The target is the D-alanyl carrier protein of Clostridium beijerinckii.

Target sequence: MESKIINILENICKTDEISADLDMELFDYGYLDSLDVVELLTRVEEELKVKINISEIIREEISTPNKIIEFVKTHI

Starting minibinder: PSPREIRKIRARAKYELTHRYIRVRNRELYNIHMRYIRGELDDKELGEELEKHFPKEADWLFDLFVRMRGLLEIINE

A model of the two together, with the target as the first chain:
Amino acid sequence: MESKIINILENICKTDEISADLDMELFDYGYLDSLDVVELLTRVEEELKVKINISEIIREEISTPNKIIEFVKTHI
Amino acid sequence: PSPREIRKIRARAKYELTHRYIRVRNRELYNIHMRYIRGELDDKELGEELEKHFPKEADWLFDLFVRMRGLLEIINE
Repeated sequence: MESKIINILENICKTDEISADLDMELFDYGYLDSLDVVELLTRVEEELKVKINISEIIREEISTPNKIIEFVKTHI
Repeated sequence: PSPREIRKIRARAKYELTHRYIRVRNRELYNIHMRYIRGELDDKELGEELEKHFPKEADWLFDLFVRMRGLLEIINE
């Protein structure tokens, strides 16, 4: 599960550095914007077969790869 | 296709993905977005509506809708 999320993030952010720092601040570093969040949710829902309501997303809960992993775990 | 046409194609693809995701997940959010695109809400009014219905999420949703409008501007260049 974690490796799938890391792969999705690397594809969206167009970097291979995600696995090197799972506490990286993705928005502050410029790797994610709000459009990227929607793409992230779409890919996670497809690959992990979960549904996430866009209105439940708080930026602080998805600001790092580790937080994204924990957030997705709560929806499995 | 020219660089300008590629830019429009990419913008349309991003817009359609995001719009579809909103439409199928949250009717209230979809309705607010449509009012904003139609010019029924300006930026200030959009922020107020998002804060009213989605107080914890309003900042990032506002940014999302502004970016979606930017995609429409590219599509219509």

All structures and binding effects here are computed, not measured, and may be mistaken.

The first variant makes the binder changes Leu64→Asn and Arg67→Gln, both in helix 4, and comes out far behind the starting design in the prediction. Originally, Leu64 rests against the target's Ser34, Leu35 and Val38, with a backbone hydrogen bond to Ser34, while Arg67 touches target Leu35 and forms a salt bridge with Asp33. The variant cannot be placed reliably on the target. Losing a hydrophobic side chain, a positive charge or both could be responsible.

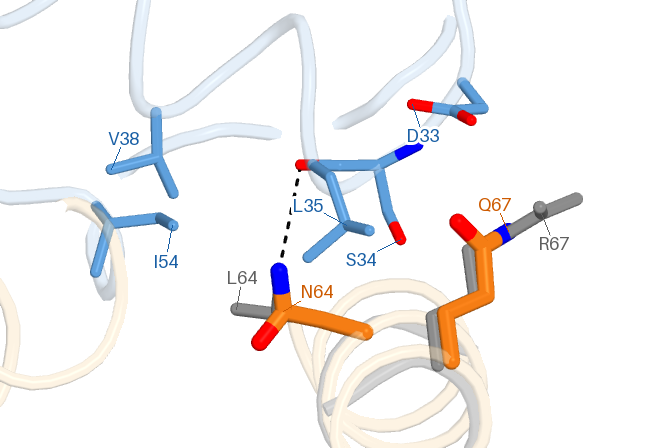
Leu64→Asn and Arg67→Gln, with old side chains in gray, new ones in orange, and target residues including Asp33, Ser34, Leu35 and Val38 in blue. Throughout, dashed lines are the polar contacts of just the one model drawn; the text counts only contacts that most of the models share.

Leu64→Ser, made alone, is strongly disfavored by the calculation. No dependable binding geometry emerges, even with binder Arg67 intact. Serine is small and polar, so the likely cost is the loss of leucine's close hydrophobic fit against target Leu35 and Val38.

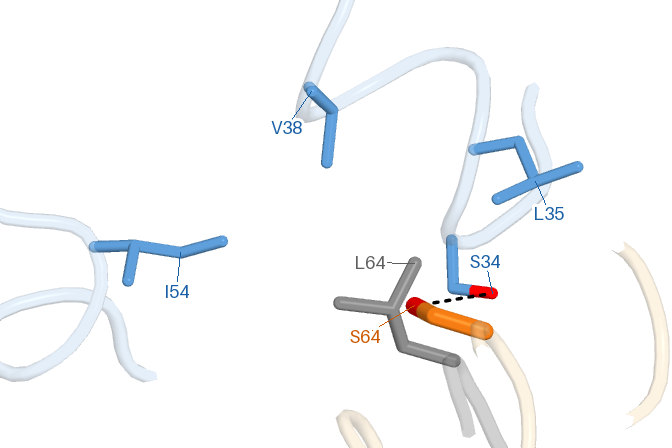
Leu64→Ser beside target Ser34, Leu35, Val38 and Ile54.

With Asp63→Thr in helix 4, the design ranks lower. The aspartate touches target Ser34 and hydrogen-bonds to it. Threonine is uncharged and branches close to the backbone, which may suit both that bond and the helix less well, but the variant's placement is too uncertain to confirm this.

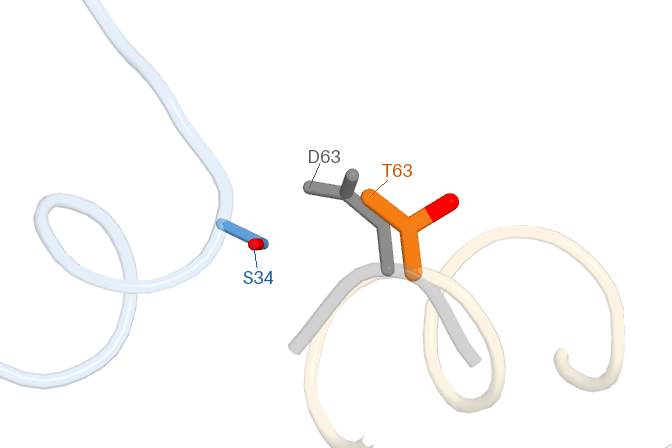
Asp63→Thr next to target Ser34.

Leu71→Phe, farther along helix 4, makes the modelled interaction much weaker. Leu71 lies against target Leu35, whereas the phenylalanine variant has no trustworthy position on the target. Both side chains are hydrophobic, which suggests that size and shape matter here as well. The starting design remains the running best.

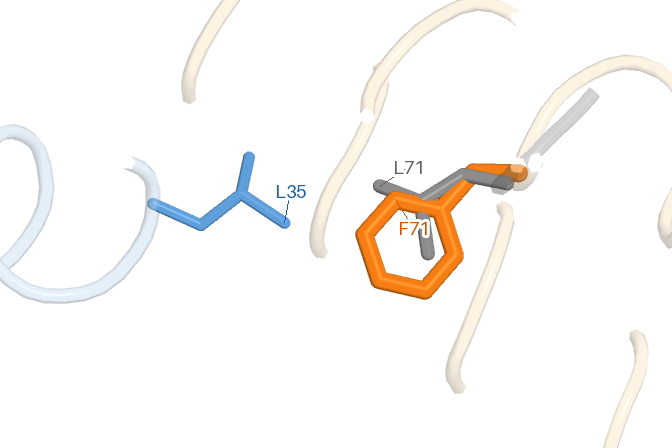
Leu71→Phe with target Leu35.

Glu57→Gln in helix 4 comes out far ahead in the prediction and becomes the running best. The glutamate simply rests against target Ser55, while glutamine keeps that contact and adds a hydrogen bond to the serine's backbone. Binder Arg25 also gains a backbone hydrogen bond with target Asn53, and binder Asn26 gains a hydrogen bond to the same residue. An amide can donate a hydrogen bond where a carboxylate cannot, so this change of almost equal size plausibly helps the binder settle against the target around Asn53 and Ser55.

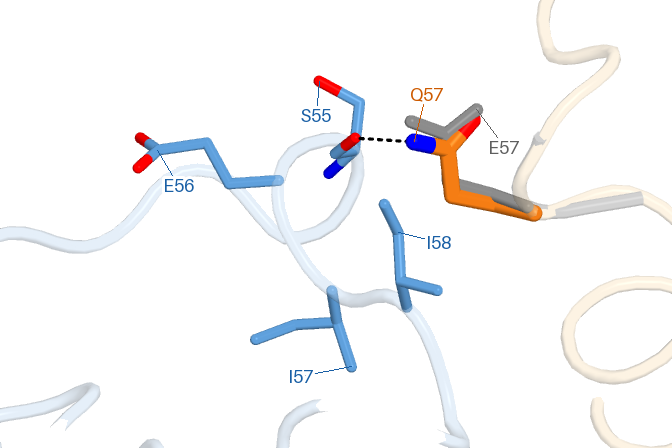
Glu57→Gln alongside target Ser55, Glu56, Ile57 and Ile58.

Adding Trp60→Asp and Arg67→Leu to helix 4 of the Gln57 design drops it far down the ranking. Trp60 spans target Ser34, Val37, Ile54 and Ile57 and hydrogen-bonds to the Ile57 backbone. Aspartate trades all of this for a salt bridge with target Arg59. Leu67 still touches target Asp33 and Leu35 but cannot pair with the aspartate's charge. Other contacts disappear too, including the hydrogen bond from binder Asp63 to target Ser34. The new salt bridge seems a poor exchange for these losses, although the cost cannot be divided between the changes.

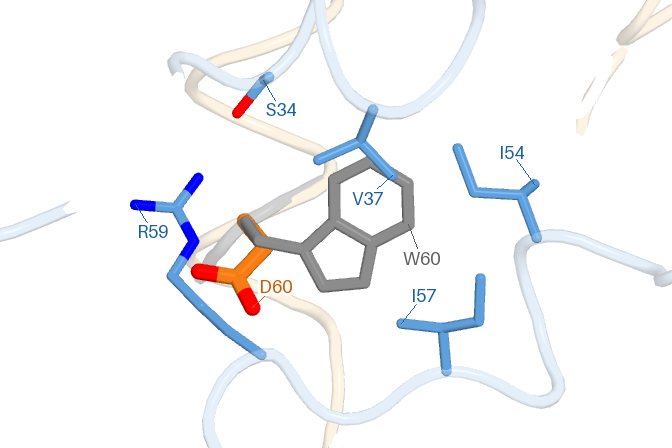
Trp60→Asp among target Ser34, Val37, Ile54, Ile57 and Arg59.

Lys56→Ile, early in helix 4, is heavily disfavored by the calculation. Either side chain touches target Ile58, but with isoleucine, binder Arg25 and Asn26 lose their hydrogen bonds to target Asn53, and binder Leu61 leaves target Ile54. The long, flexible lysine may permit a seating that a shorter side chain does not. A hydrophobic neighbor on the target does not necessarily call for a more hydrophobic residue on the binder.

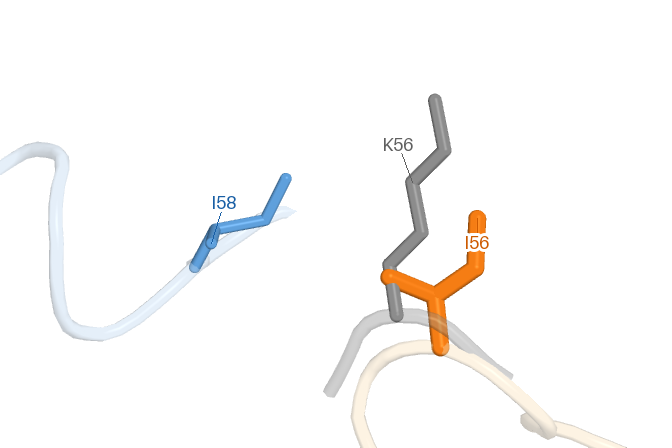
Lys56→Ile beside target Ile58.

The variant carrying Asp63→Asn and Leu71→Lys, both in helix 4, falls far behind in the prediction. Asn63 keeps the hydrogen bond to target Ser34, Lys71 still reaches target Leu35, and binder Leu17 gains contact with target Glu39, so the contacts alone do not explain the drop. Putting a charge beside Leu35 could be costly, as could removing the one at position 63.

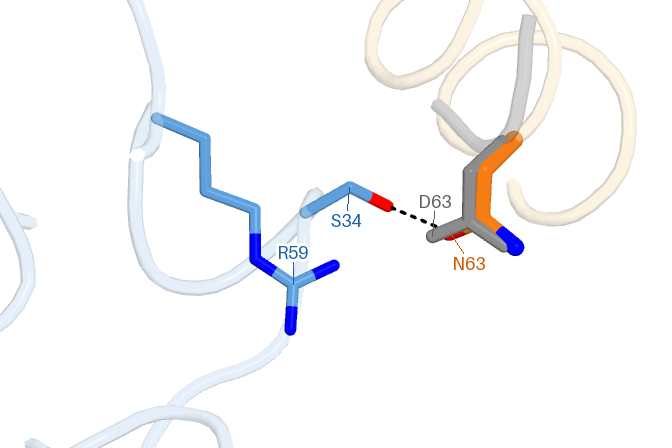
Asp63→Asn with target Ser34 and Arg59.

When Tyr21→His in helix 1 is combined with Phe54→Lys in a binder loop, the modelled interaction gets much weaker. Tyr21 lies against target Val38, Leu41, Glu45 and Ile54, hydrogen-bonding to Glu45 and the backbone of Ile52. Binder Phe54 touches target Ser55. The variant yields no reliable arrangement of the complex. Histidine probably lacks the reach and nonpolar surface of tyrosine, but the new lysine may share the blame.

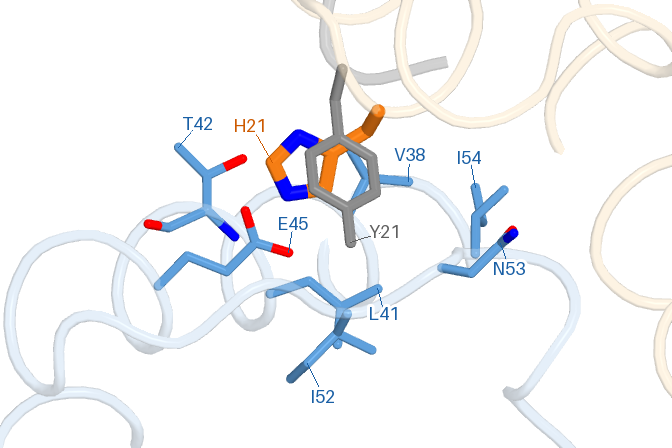
Tyr21→His, with the variant laid onto the earlier design's pose, near target Val38, Leu41, Glu45, Ile52 and Ile54.

Lys56→Ser together with Leu64→Phe, again in helix 4, ranks much lower. Serine gives up the lysine's contact with target Ile58, while phenylalanine meets the same target residues as leucine did, Ser34, Leu35 and Val38. Elsewhere, binder Tyr21 no longer rests against target Glu45, and binder Asn26 loses its hydrogen bond to target Ser55. The bulkier ring may shift the interface, or the shorter residue at 56 may leave it less supported.

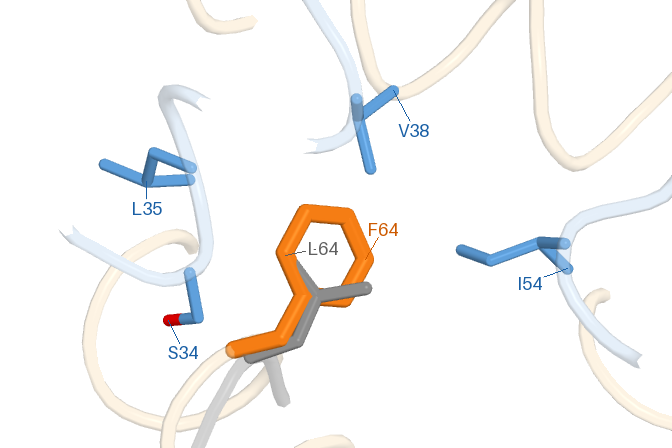
Leu64→Phe facing target Ser34, Leu35, Val38 and Ile54.

Lys14→Arg in helix 1, paired with Leu61→Ile in helix 4, is favored by the calculation, and both changes join Gln57 in the running best. Like the lysine just before it, Arg14 touches target Leu35 and forms a salt bridge with Asp36. Ile61 loses the leucine's contact with target Ile54, and binder Asn26 loses its hydrogen bond to target Ser55. These contacts offer no clear reason for the gain. Arginine's broad charged group may suit the acidic surroundings better, but neither change is tested alone.

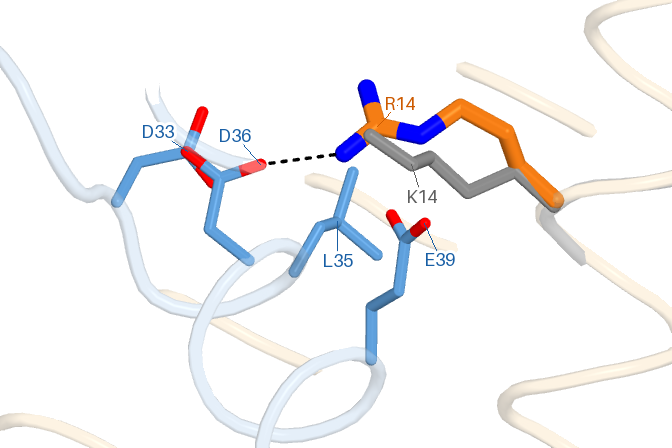
Lys14→Arg near target Asp33, Leu35, Asp36 and Glu39.

Arg25→Val in helix 1 and Leu71→Gln in helix 4 leave the design far behind the new running best in the prediction. Arg25 forms a salt bridge with target Glu45, lies against Lys51 and makes a backbone hydrogen bond with Asn53. Valine keeps only the backbone bond. Binder Tyr21 also loses its hydrogen bond to Glu45, and binder Asn26 lets go of target Asn53 and Ile54. Gln71 stays against target Leu35. Gains elsewhere, including a salt bridge from binder Arg14 to target Asp33, apparently fail to compensate.

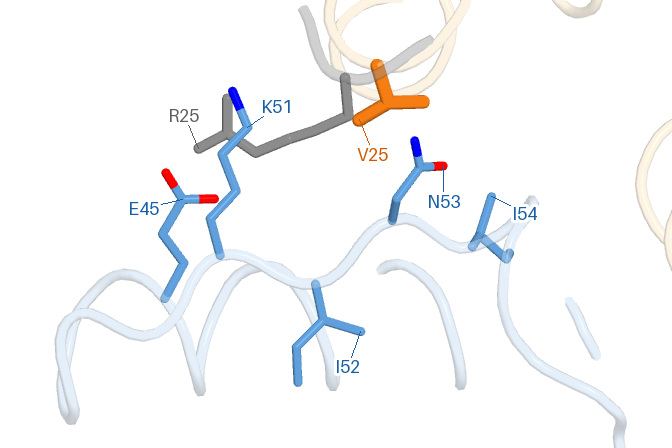
Arg25→Val with target Glu45, Lys51, Ile52, Asn53 and Ile54.

Val24→Glu in helix 1 ranks about level with the running best and is not carried forward. Neither side chain makes lasting contact with the target, which probably explains the tolerance. The hydrogen bond between binder Tyr21 and target Glu45 disappears here too, suggesting that this bond alone is not decisive.

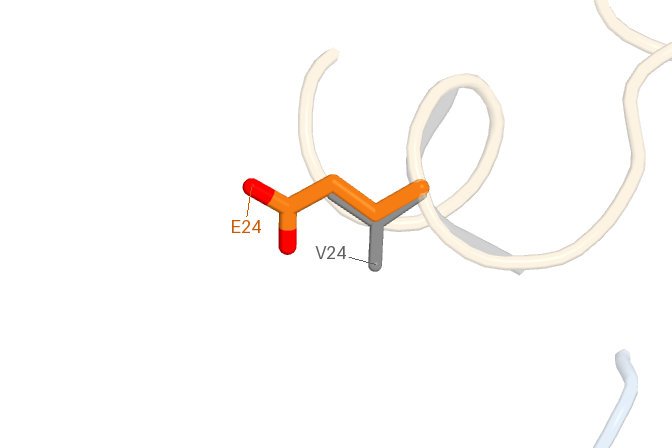
Val24→Glu, with no target residue close enough to be drawn.

With Arg25→Val in helix 1 and Leu29→Ala in helix 2, the modelled interaction weakens sharply. Val25 now touches target Ile54 but has none of the arginine's contacts with Glu45, Lys51 or Asn53. Alanine does not reach Ile54 as leucine did, and binder Tyr21 loses both its contact with Ile54 and its hydrogen bond to Glu45. The variant probably suffers from the missing salt bridge, thinner hydrophobic cover on Ile54, or both.

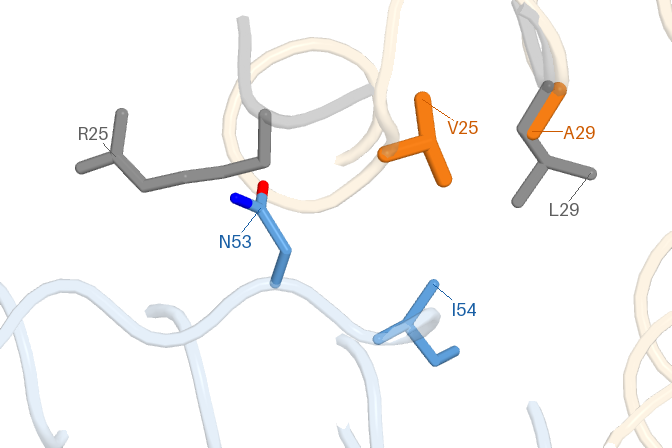
Arg25→Val and Leu29→Ala, with the old binder laid onto the new pose, beside target Asn53 and Ile54.

Arg25→Val by itself is strongly disfavored by the calculation, so this change is enough for a large predicted loss. The backbone bond to target Asn53 survives, but the Glu45 salt bridge and Lys51 contact do not. Binder Asn26 again releases target Asn53 and Ile54, while binder Tyr21 swaps its hydrogen bond to Glu45 for one to the Ile54 backbone. Arginine appears to supply both a matching charge and the reach to organize this region.

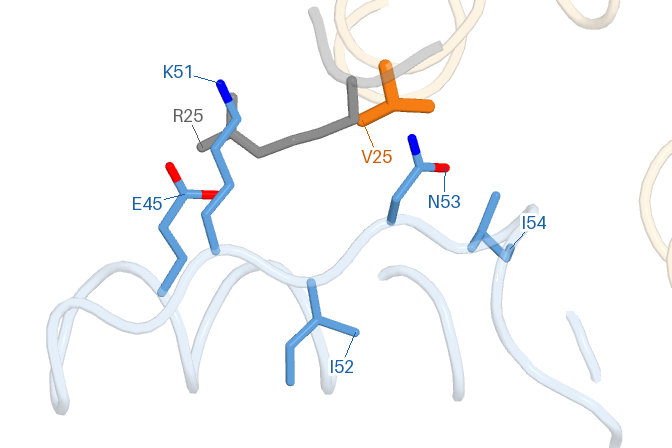
Arg25→Val near target Glu45 and the stretch from Lys51 to Ile54.

Combining Leu17→Ser with Arg25→Val, both in helix 1, ranks lower than the running best, though less severely than Arg25→Val alone. Serine loses the leucine's contact with target Thr42, and valine again keeps only the backbone bond to target Asn53. Binder Asn26 still loses its usual partners but now hydrogen-bonds to target Ser55. That may soften the loss, though it does not show that Ser17 would help with Arg25 present.

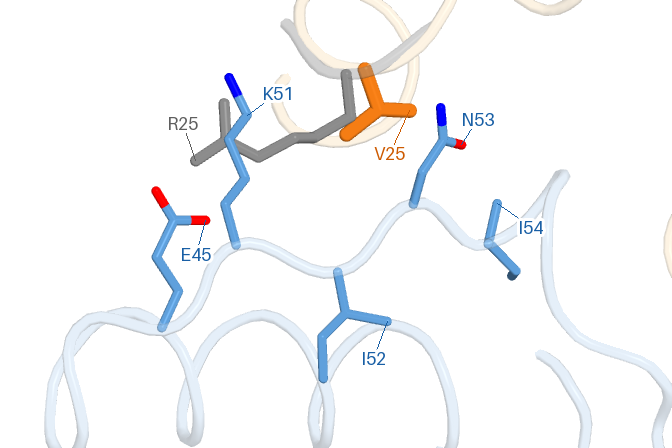
Arg25→Val in the variant with Ser17, beside target Glu45, Lys51, Asn53 and Ile54.

On its own, Leu71→Gln in helix 4 comes out behind in the prediction. Glutamine still touches target Leu35, but a polar amide is probably a poorer partner for it than leucine. Binder Arg14 gains a salt bridge to target Asp33, while binder Arg10 comes close to the like-charged target Lys14. Binder Arg25, Asn26 and Asp63 also lose their packing against target Lys51, Ile54 and Ser34, respectively.

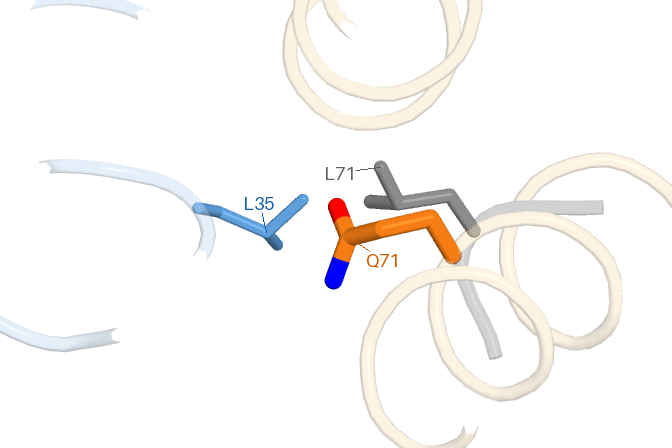
Leu71→Gln next to target Leu35.

Ile75→Ala, near the end of helix 4, leaves the modelled interaction essentially unchanged and is not kept. Neither residue has a persistent target contact. Binder Arg14 gains a salt bridge with target Glu39, while binder Thr18 and Arg25 lose touch with target Leu35 and Lys51, respectively. These shifts seem to be minor or to cancel out.

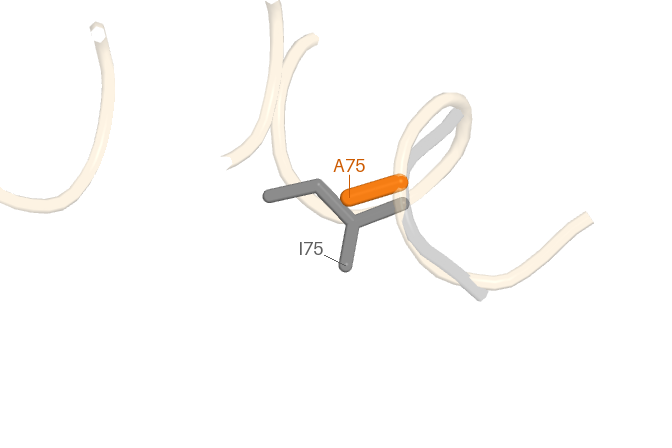
Ile75→Ala, with no target residue near enough to show.

The best design overall carries Lys14→Arg, Glu57→Gln and Leu61→Ile. It ranks far higher than the starting design, and its interface is predicted with confidence.

Final sequence: PSPREIRKIRARARYELTHRYIRVRNRELYNIHMRYIRGELDDKELGEELEKHFPKQADWIFDLFVRMRGLLEIINE

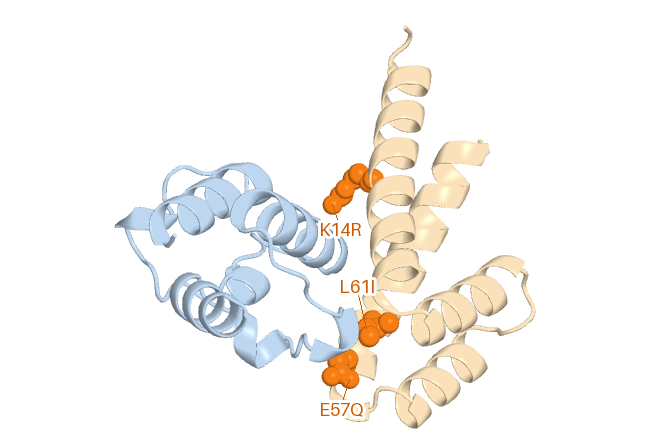
The whole final complex, with the target in pale blue, the binder in pale orange and side chains that differ from the start as orange spheres.

Against this target, the predictions favor a closely fitted hydrophobic center. Large aromatics at binder positions 21 and 60, tyrosine and tryptophan, together cover target Val37, Val38, Leu41, Ile54 and Ile57 and hydrogen-bond to the target backbone, although each is replaced only alongside another change. Leucine is preferred at binder positions 64 and 71, next to target Leu35, over the polar and aromatic alternatives tried.

Around that center, the predictions favor specific polar partners. The clearest are binder Gln57, bonding to the backbone of target Ser55, and binder Arg25, pairing with target Glu45. Binder Lys56 beside target Ile58 and binder Asp63 beside target Ser34 are also worth keeping. Arginines at binder positions 14 and 67 match target Asp36 and Asp33, though their support comes only from paired changes. Binder positions 24 and 75 make no lasting contact and tolerate the changes tried. The calculation argues against shrinking the central aromatics, putting polar or bulkier residues in place of Leu64 and Leu71, and exchanging the long basic side chains at 25 and 56 for short, branched ones.